# Designing an antibody against ribosomal RNA large subunit methyltransferase H

The target is ribosomal RNA large subunit methyltransferase H from Alphaproteobacteria, possibly just one domain of the protein. Its binding site spans helices, strands and loops, mixing hydrophobic side chains with charged and polar ones.

Target sequence: MILKIVRHLLKIKIVSVGEFKNNKLKLIFYDYVKKLPWNIDLKEIKQTKHKNSSLRKEKDSLNLLDYVGKNDLIICLDKSGKSISTQTLKQFISEWETYSKNINFLIGGPEGISNECLTKSDQIISFGRMTWPHLLARVMLAEQLYRVSSIISNHPYHRN

Starting antibody Fv: VH: EVQLVQSGAEVKKPGESLRISCKGSGYTFTNYSIEWVRQMPGKGLEWMGDIKIFNGATNYSPSFQGHVTISADKSISTAYLQWSSLKASDTAMYYCARRRQQDGRYFDYWGQGTLVTVSS VL: DIVMTQTPLSLPVTPGEPASISCKSSQSLLYPFYGLSHLTWYLQKPGQSPQLLIYWASNRFSGVPDRFSGSGSGTDFTLKISRVEAEDVGVYYCQNYLYFRATFGQGTKLEIK

A model of the two together, with the target as the first chain:
């Protein structure tokens, strides 16, 4: 018997505030995820209900951290982070695979991620200076992960 | 004022266990990692590993993986380095240092060191 | 692992004169995301713990005299002391912290001759 070596080395958790429910973005998100060679897990956090936006932001951010596994890297996706290119994301993926890291991408709600949570993260990245809906941001992340996987496998999805 | 205060010097025999400590003050302990560095007598610095205080995540140098245990108690702002069975080759000075988690990647404040002597 | 090679290993200096210490890495320390070289310099004075001098190849840490300067990028880095003072004696270490592991150079012992 010849054992096929499975390229399931990288484990990625997306911990995100808000629920897709019946949103069409859910279908698009999972269409990208199913194409990935990596183990992708989505953890949805219910948005805190409170009149004060700062308290919502702080509590939601604490709830995001509760789902981070021990010894996992924490990557916050926040508009305050450094803008990332597809090539930079590919470099991160290669590094994470080489050192066998498990990854948590944290995506806040409409108020963003608290400074406390950002300070505890390993990296803070953004998809540029524009403001994006948080449910769309997780779809954009899934698309970029697929694009990186296509570059690694020399798949024609990505064109230089 | 940022300070890292380490436990006192230790004299031990081979095969004994030991835990040394590093207590941080003057900053929010949970916002940093604590790094452990060995310096053997007359030798240079060797990184041993670190711990992310807020969640206990550890990262070890391959040379020390399985030989030491790094841990922390964030309720008392203290990190630990522990041996289950000391060897004579563990005789060294041990430093703790702190590191910012993001893009810092340098050790800004260091403890005073703990001399560990392991002899028959 | 990235190997850090320091030269010289011993550096006798006359007070008031310049000193220069080289550190070479086996791989580039440039990290494109940050646009920085992750190279750090420490000084360990006799009987003391190490202290931070320079981070990101060229940034002086708070309280470090401006006679200390760092330069270089990629694989080749230099620490310069424009005028050595008696308090500068000790062992200088370069360090990288790229790819989740820190490694130190062997050290350069600076002495007054």
């Amino acid at each position: 018997m010849i054992l096929k070596i499975v390229r399931h080395l990288l484990k990625i958790k997306i911990v995100s505030v808000g629920e897709f429910k019946n949103n069409k973005l859910k279908l698009i998100f999972y269409d990208y995820v199913k194409k990935l060679p990596w183990n992708i897990d989505l953890k949805e956090i219910k948005q805190t209900k409170h009149k004060n936006s700062s308290l919502r932001k702080e509590k939601d951010s604490l709830n995001l951290l509760d789902y981070v596994g021990k010894n996992d890297l924490i990557i916050c996706l926040d508009k305050s982070g450094k803008s990332i290119s597809t090539q930079t994301l590919k470099q991160f993926i290669s590094e994470w695979e080489t050192y066998s890291k498990n990854i948590n991408f944290l995506i806040g709600g409409p108020e963003g991620i608290s400074n406390e949570c950002l300070t505890k993260s390993d990296q803070i990245i953004s998809f540029g200076r524009m403001t994006w809906p948080h449910l769309l941001a997780r779809v954009m992340l899934a698309e970029q992960l697929y694009r990186v996987s296509s570059i690694i496998s020399n798949h024609p999805y990505h064109r230089n | 004022e940022v300070q890292l205060v380490q436990s006192g010097a230790e004299v031990k025999k081979p095969g004994e266990s030991l835990r040394i400590s590093c207590k941080g003050s003057g900053y929010t302990f949970t916002n940093y990692s604590i790094e452990w560095v060995r310096q053997m007598p007359g030798k240079g610095l060797e990184w041993m590993g670190d711990i992310k205080i807020f969640n206990g995540a550890t990262n070890y140098s391959p040379s020390f993986q399985g030989h030491v245990t790094i841990s922390a108690d964030k309720s008392i702002s203290t990190a630990y380095l522990q041996w289950s069975s000391l060897k004579a080759s563990d005789t060294a000075m041990y430093y703790c240092a702190r590191r910012r988690q993001q893009d810092g990647r340098y050790f800004d404040y260091w403890g005073q060191g703990t001399l560990v002597t392991v002899s028959s | 692992d990235i190997v850090m090679t320091q030269t010289p290993l011993s550096l006798p200096v006359t007070p008031g004169e310049p000193a220069s210490i080289s550190c070479k890495s086996s791989q580039s320390l440039l990290y494109p995301f940050y646009g920085l070289s992750h190279l750090t310099w420490y000084l360990q004075k006799p009987g003391q713990s190490p202290q931070l001098l320079i981070y990101w190849a060229s940034n002086r840490f708070s309280g470090v005299p401006d006679r200390f300067s760092g330069s270089g990028s990629g694989t080749d880095f230099t620490l310069k002391i424009s005028r050595v003072e008696a308090e500068d004696v000790g062992v200088y270490y370069c360090q990288n912290y790229l790819y989740f592991r820190a490694t130190f150079g062997q050290g350069t012992k600076l002495e007054i001759k």

Numbering is sequential along each chain. Every structure and binding effect here is computed, not measured. Each step mutates the best design so far, called the parent, and is compared with it.

## 1. Heavy-chain position 52

Q: What happens with asparagine in place of heavy-chain Lys52?

A: The variant ranks far lower. In CDR-H2, the lysine forms a salt bridge with target Asp122; with asparagine, no reliable binding pose emerges. The shorter, neutral side chain probably cannot replace that charge pairing. The starting design remains the parent.

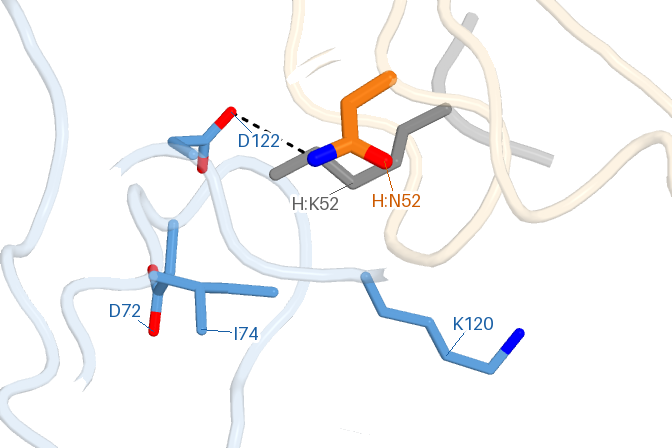
Asparagine in place of heavy-chain Lys52 near target Asp72, Ile74, Lys120 and Asp122, with the old side chain gray, the new orange and the target blue. These views use one predicted model apiece and draw its polar contacts as dashes; the text counts only contacts that most of the models share.

## 2. CDR-H2, CDR-H3 and CDR-L3

Q: What about arginine in place of heavy-chain Lys52, isoleucine in place of heavy-chain Gln101 and asparagine in place of light-chain Tyr99?

A: Predicted affinity is higher, and all three mutations carry forward. Arginine keeps the salt bridge to target Asp122, and its branched, donor-rich tip adds a hydrogen bond to the Asp72 backbone. Isoleucine packs against target Lys120, which glutamine only grazes. The asparagine still rests on the target's own Tyr99 but gives up packing on Glu95. Neighboring contacts also shift, and no mutation can be credited alone.

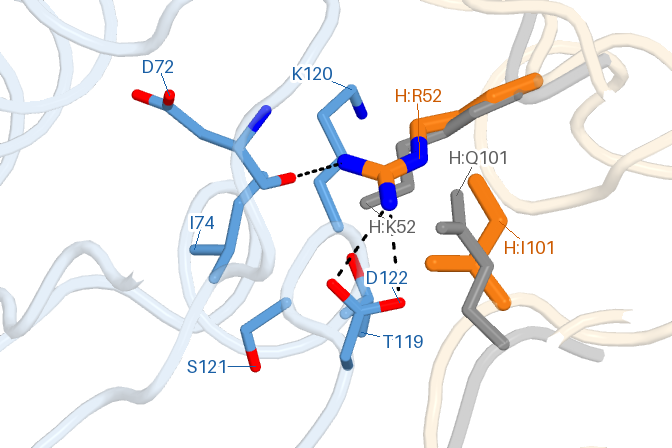
Arginine in place of heavy-chain Lys52 and isoleucine in place of Gln101, with target Asp72, Lys120 and Asp122.

## 3. CDR-H2 and CDR-L3

Q: How does the design fare with phenylalanine in place of heavy-chain Arg52, aspartate in place of heavy-chain Asn55 and valine in place of light-chain Phe100?

A: It is far inferior by the score, and its placement becomes uncertain. Phenylalanine cannot form arginine's salt bridge, and valine offers less surface where the light-chain ring meets target Leu73, Tyr99 and Lys101. Aspartate adds charge where asparagine brushes target Val68 to Lys70. Any of these could contribute.

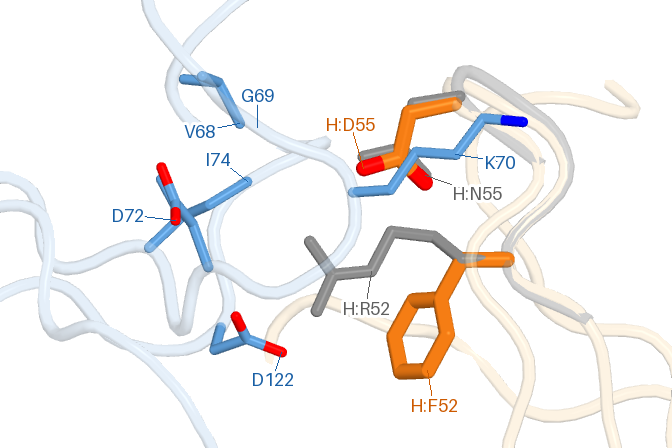
Phenylalanine in place of heavy-chain Arg52 and aspartate in place of Asn55, laid onto the parent's pose near target Lys70, Asp72 and Asp122.

## 4. Heavy-chain position 54

Q: What does glutamine in place of heavy-chain Phe54 do?

A: It is expected to reduce affinity sharply. The parent's ring lies against target Ile74 and Lys120, while the variant has no dependable pose. Isoleucine and the hydrocarbon stem of lysine offer a greasy surface, which probably suits a flat, nonpolar ring better than a flexible amide.

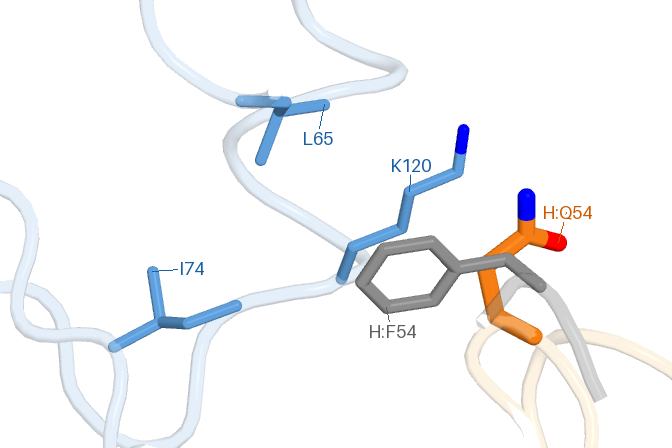
Glutamine in place of heavy-chain Phe54, with target Leu65, Ile74 and Lys120.

## 5. Both chains

Q: Suppose the heavy chain takes isoleucine in place of Arg52 and threonine in place of Ile101, while the light chain takes methionine in place of Phe33 and tyrosine in place of Asn99?

A: Predicted affinity is much lower, with no trustworthy pose. Position 52 again loses its charge, and threonine offers target Lys120 less nonpolar surface. Methionine removes a ring nestled among target Lys82, Ile84, Thr88, Phe92 and Ile125. The tyrosine merely restores the starting residue. Their separate effects are unknown.

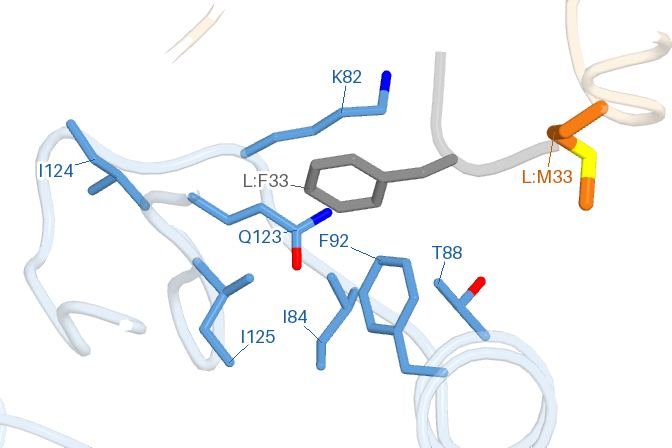
Methionine in place of light-chain Phe33, laid onto the parent's pose among target Ile84, Thr88, Phe92 and Ile125.

## 6. CDR-H1, CDR-H3 and CDR-L1

Q: What follows from tyrosine in place of heavy-chain Thr30, glycine in place of heavy-chain Ile101 and isoleucine in place of light-chain Phe33?

A: The design ranks far lower and cannot be placed with confidence. Tyrosine adds bulk where threonine only skims target Lys120, and glycine removes a side chain packed against that lysine. Branched isoleucine may fit poorly in the ring's hollow beside target Phe92. Lost packing is plausible, but the cause is not isolated.

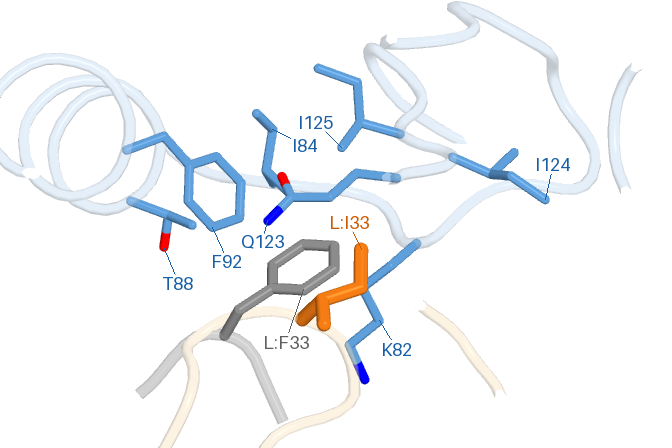
Isoleucine in place of light-chain Phe33, with target Ile84, Thr88, Phe92 and Ile125.

## 7. Heavy-chain position 33

Q: What is the effect of tyrosine in place of heavy-chain Ser33?

A: This mutation is expected to enhance affinity and joins the parent. The CDR-H1 serine makes no lasting contact, whereas tyrosine hydrogen-bonds to target Asp122, presumably because its hydroxyl reaches farther. Heavy-chain Arg52 and Asn55 also gain bonds to the target Lys70 backbone, and Phe54 now meets target Leu65, though heavy-chain Asn59 loses its bond to target Lys101. Some of the benefit may therefore come from CDR-H2 settling differently.

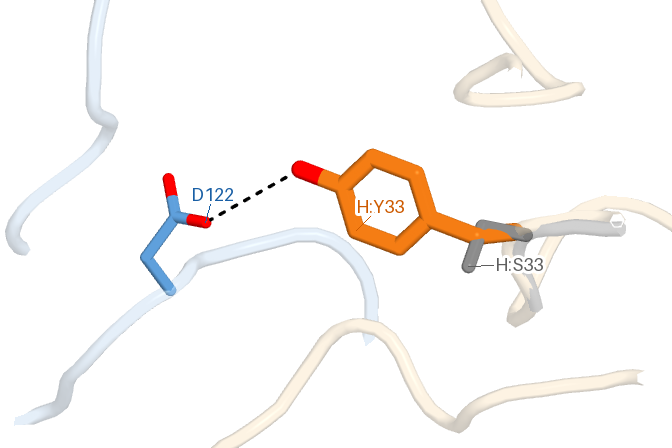
Tyrosine in place of heavy-chain Ser33, with target Asp122.

## 8. CDR-H2 and CDR-L3

Q: Where do isoleucine in place of heavy-chain Phe54, lysine in place of heavy-chain Ala57 and methionine in place of light-chain Asn99 leave the design?

A: Far below the parent in rank, with no well-defined pose. Isoleucine is nonpolar but lacks the ring's flat face. Lysine brings bulk and positive charge where alanine packs against target Lys70 and Asn71, and methionine is poorly suited to repeat asparagine's hydrogen bond with target Tyr99. Each is a possible cause.

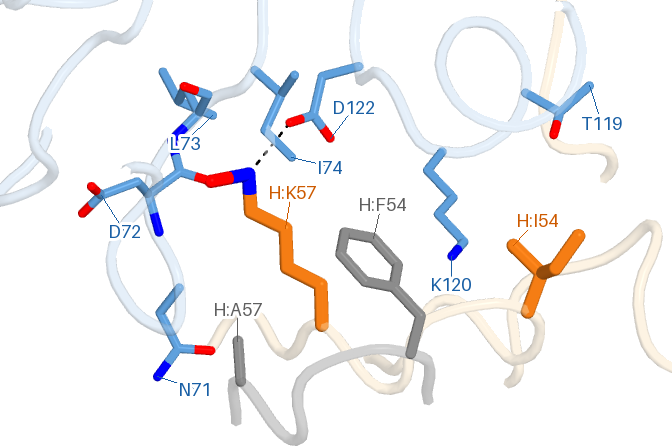
Lysine in place of heavy-chain Ala57 and isoleucine in place of Phe54, with target Asn71, Ile74 and Lys120.

## 9. Light-chain position 32

Q: How does leucine in place of light-chain Pro32 compare?

A: It ranks about level, so the parent stays. Proline packs against target Gln91. Leucine keeps that contact, reaches Gln87 and hydrogen-bonds to Gln91 through its backbone. Extra contacts evidently need not raise predicted affinity.

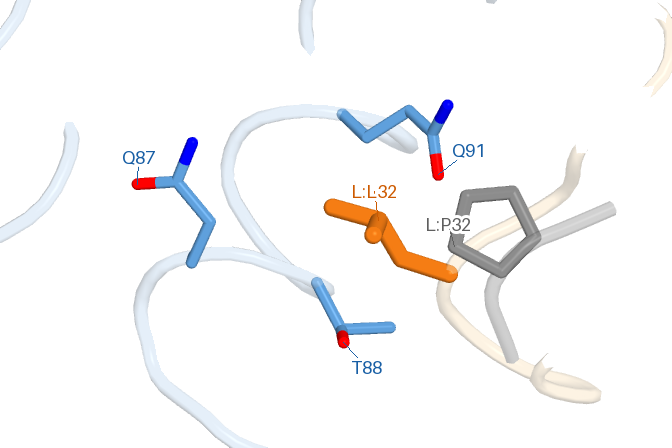
Leucine in place of light-chain Pro32, with target Gln87, Thr88 and Gln91.

## 10. Heavy-chain position 101

Q: And leucine in place of heavy-chain Ile101?

A: Predicted affinity is far lower. Isoleucine packs against target Lys120 and Ser121, while leucine retains only Lys120. Elsewhere, heavy-chain Asn31 and Arg52 lose hydrogen bonds to target Thr119 and Lys70, but other bonds appear, so the contacts do not explain so large a drop. Isoleucine's branching near the backbone may help shape CDR-H3.

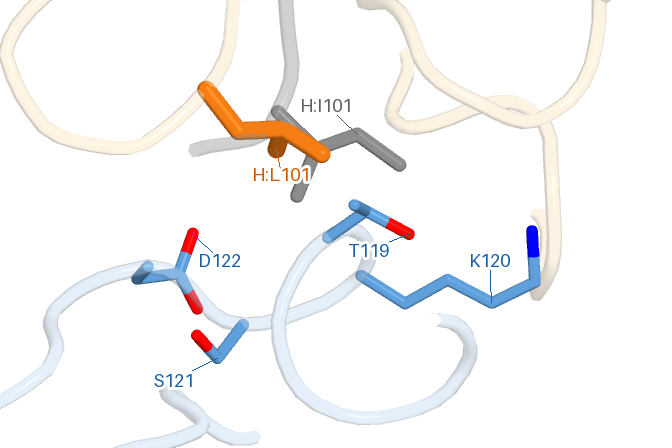
Leucine in place of heavy-chain Ile101, with target Thr119, Lys120, Ser121 and Asp122.

## 11. CDR-H2 and CDR-H3

Q: What if the heavy chain carries isoleucine in place of both Phe54 and Asn55, glycine in place of Asp103 and lysine in place of Arg105?

A: Together these are expected to reduce affinity greatly, and no convincing pose is found. The ring against target Leu65, Ile74 and Lys120 goes, as does the amide at a position bonded to the Lys70 backbone. Glycine may loosen the backbone pairing between heavy-chain Asp103 and target Asp122. Arg105 has only a glancing contact with target Gln123. Blame cannot be apportioned.

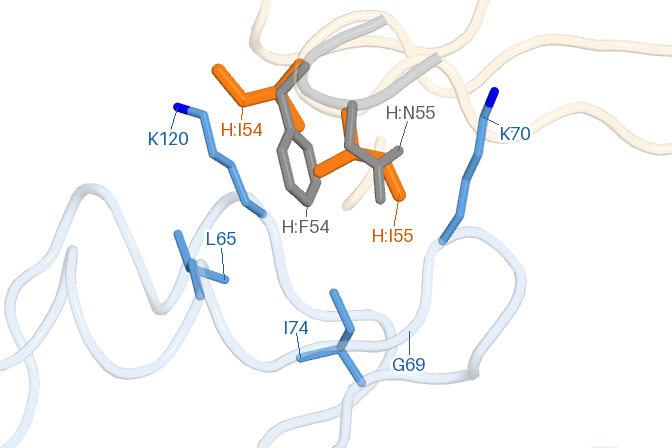
Isoleucine in place of heavy-chain Phe54 and Asn55, laid onto the parent's pose near target Leu65, Lys70, Ile74 and Lys120.

## 12. Light-chain position 31

Q: What comes of glutamine in place of light-chain Tyr31?

A: Predicted affinity is essentially unchanged, and tyrosine stays. It packs against target Phe92 and hydrogen-bonds to Gln123, whereas glutamine only brushes Phe92. Those contacts apparently contribute little in this parent.

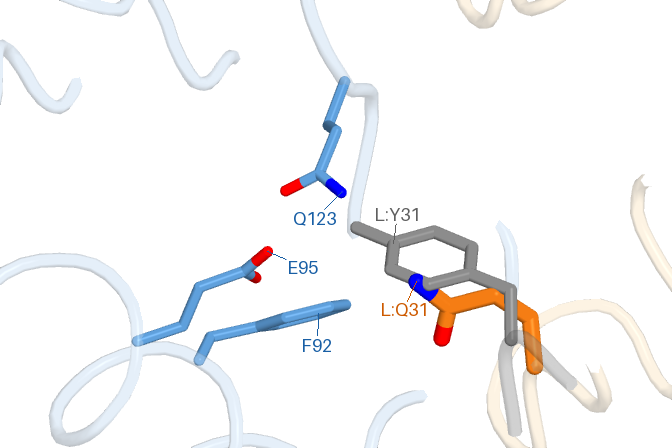
Glutamine in place of light-chain Tyr31, with target Phe92, Glu95 and Gln123.

## 13. Light-chain position 34

Q: How about methionine in place of light-chain Tyr34?

A: The two are comparable by the score, and the parent is retained. Tyrosine rests against target Lys82, which methionine scarcely reaches. This ring, too, seems dispensable here.

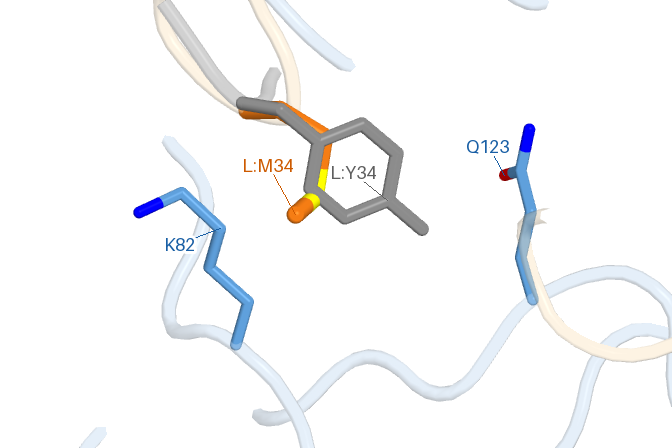
Methionine in place of light-chain Tyr34, with target Lys82 and Gln123.

## 14. CDR-H2 and CDR-L1

Q: What results from isoleucine in place of heavy-chain Arg52, tyrosine in place of heavy-chain Phe54 and tryptophan in place of light-chain Tyr31?

A: The variant is greatly inferior by the score, and its pose is unresolved. Isoleucine cannot supply arginine's bonds to target Asp122 or the Lys70 and Asp72 backbones. Tyrosine brings a hydroxyl toward the greasy patch around target Ile74, and tryptophan adds bulk beside Phe92. Step 1 makes the lost charge a likely contributor, though this step does not isolate it.

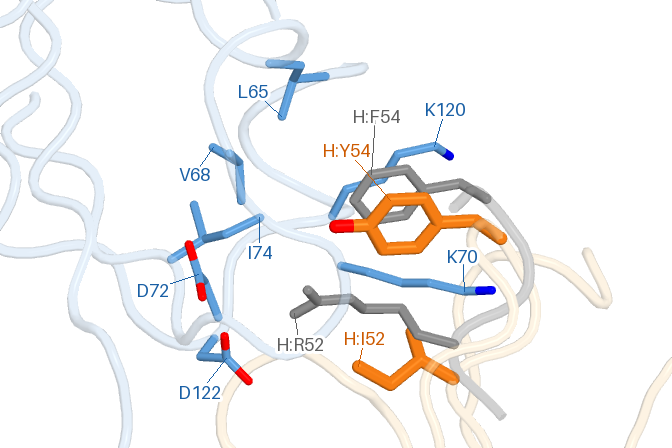
Isoleucine in place of heavy-chain Arg52 and tyrosine in place of Phe54, with target Lys70, Asp72, Ile74 and Asp122.

## 15. CDR-H2 and CDR-L1

Q: What about glycine in place of heavy-chain Ala57, plus light-chain tyrosine in place of Leu30, leucine in place of Pro32 and tyrosine in place of Phe33?

A: The design ranks higher and becomes the parent. Light-chain Tyr33 keeps the ring's packing, extends it to target Gln123 and hydrogen-bonds to the backbone at Ile124. Tyr30, at a previously unengaged position, and Leu32 both bond through their backbones to target Gln91, and Leu32 packs along that helix. Glycine largely withdraws from target Lys70 and Asn71. Leucine alone makes no clear difference in step 9, so the gain probably involves the other mutations or their combination.

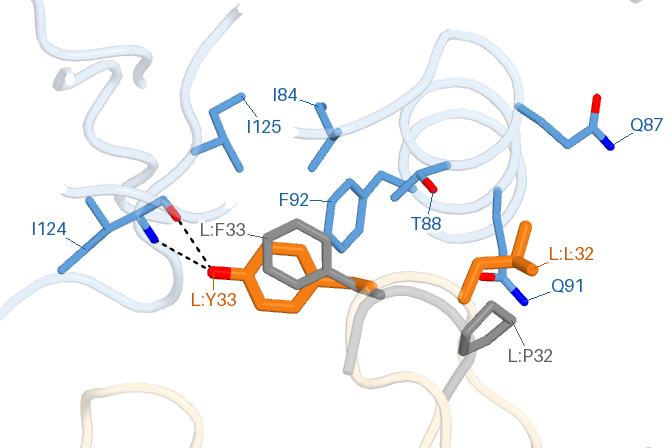
Tyrosine in place of light-chain Phe33 and leucine in place of Pro32, with target Gln87, Gln91, Phe92 and Ile124.

## 16. CDR-H2, CDR-H3 and CDR-L1

Q: What happens with heavy-chain methionine in place of Phe54, threonine in place of Asn55 and glutamate in place of Asp103, plus phenylalanine in place of light-chain Tyr33?

A: Predicted affinity is much lower. Methionine keeps target Lys120 but loses Leu65 and Ile74. Threonine preserves the bond to the Lys70 backbone, while glutamate loses the backbone pairing with Asp122. Phenylalanine retains the packing but not the bond to Ile124. Heavy-chain Arg52 also trades its bonds to the target Lys70 and Asp72 backbones for one to Lys120. These losses may add up, and the parent stands.

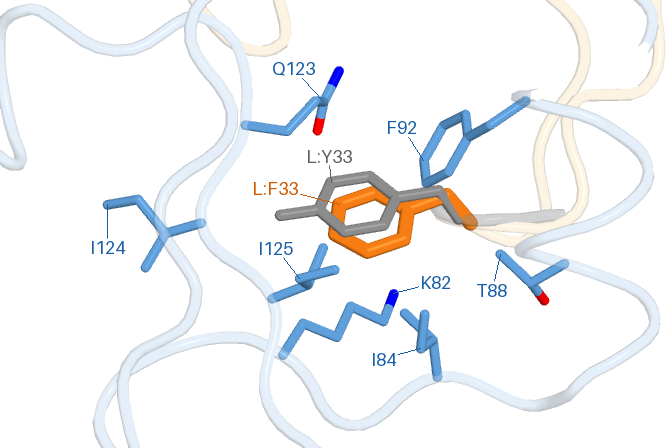
Phenylalanine in place of light-chain Tyr33, with target Lys82, Phe92, Ile124 and Ile125.

## The resulting design

The best design comes from step 15, combines the mutations of steps 2, 7 and 15, and ranks far higher than the start, with a confidently predicted interface.

Final sequence: VH: EVQLVQSGAEVKKPGESLRISCKGSGYTFTNYYIEWVRQMPGKGLEWMGDIRIFNGGTNYSPSFQGHVTISADKSISTAYLQWSSLKASDTAMYYCARRRIQDGRYFDYWGQGTLVTVSS VL: DIVMTQTPLSLPVTPGEPASISCKSSQSLYYLYYGLSHLTWYLQKPGQSPQLLIYWASNRFSGVPDRFSGSGSGTDFTLKISRVEAEDVGVYYCQNYLNFRATFGQGTKLEIK

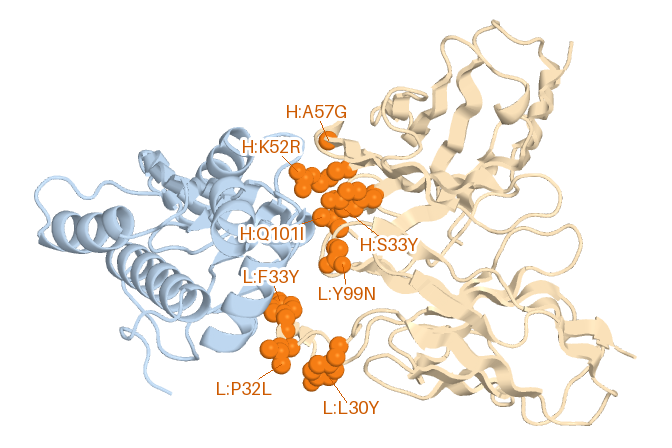
The whole final complex, with the target pale blue, the antibody pale orange and side chains that differ from the start as orange spheres.

## What the target wants

On the heavy chain, the predictions favor a long, positive side chain at position 52, facing target Asp122, with arginine also reaching the Lys70 and Asp72 backbones. They favor phenylalanine at 54 against target Leu65, Ile74 and Lys120, and isoleucine at 101 against Lys120 and Ser121. Tyrosine is preferred to serine at 33, although its bond to Asp122 is not among the final model's main contacts.

On the light chain, the evidence comes largely from combined mutations. It favors an aromatic ring at 33 among target Ile84, Thr88, Phe92 and Ile125, with tyrosine able to bond to the Ile124 backbone. The best design also keeps Phe100 against target Leu73, Trp96 and Tyr99. Light-chain positions 31, 32 and 34 each tolerate the substitution tested there alone.

The predictions argue against a neutral residue at heavy-chain 52, replacing Phe54, or even the seemingly conservative leucine in place of Ile101.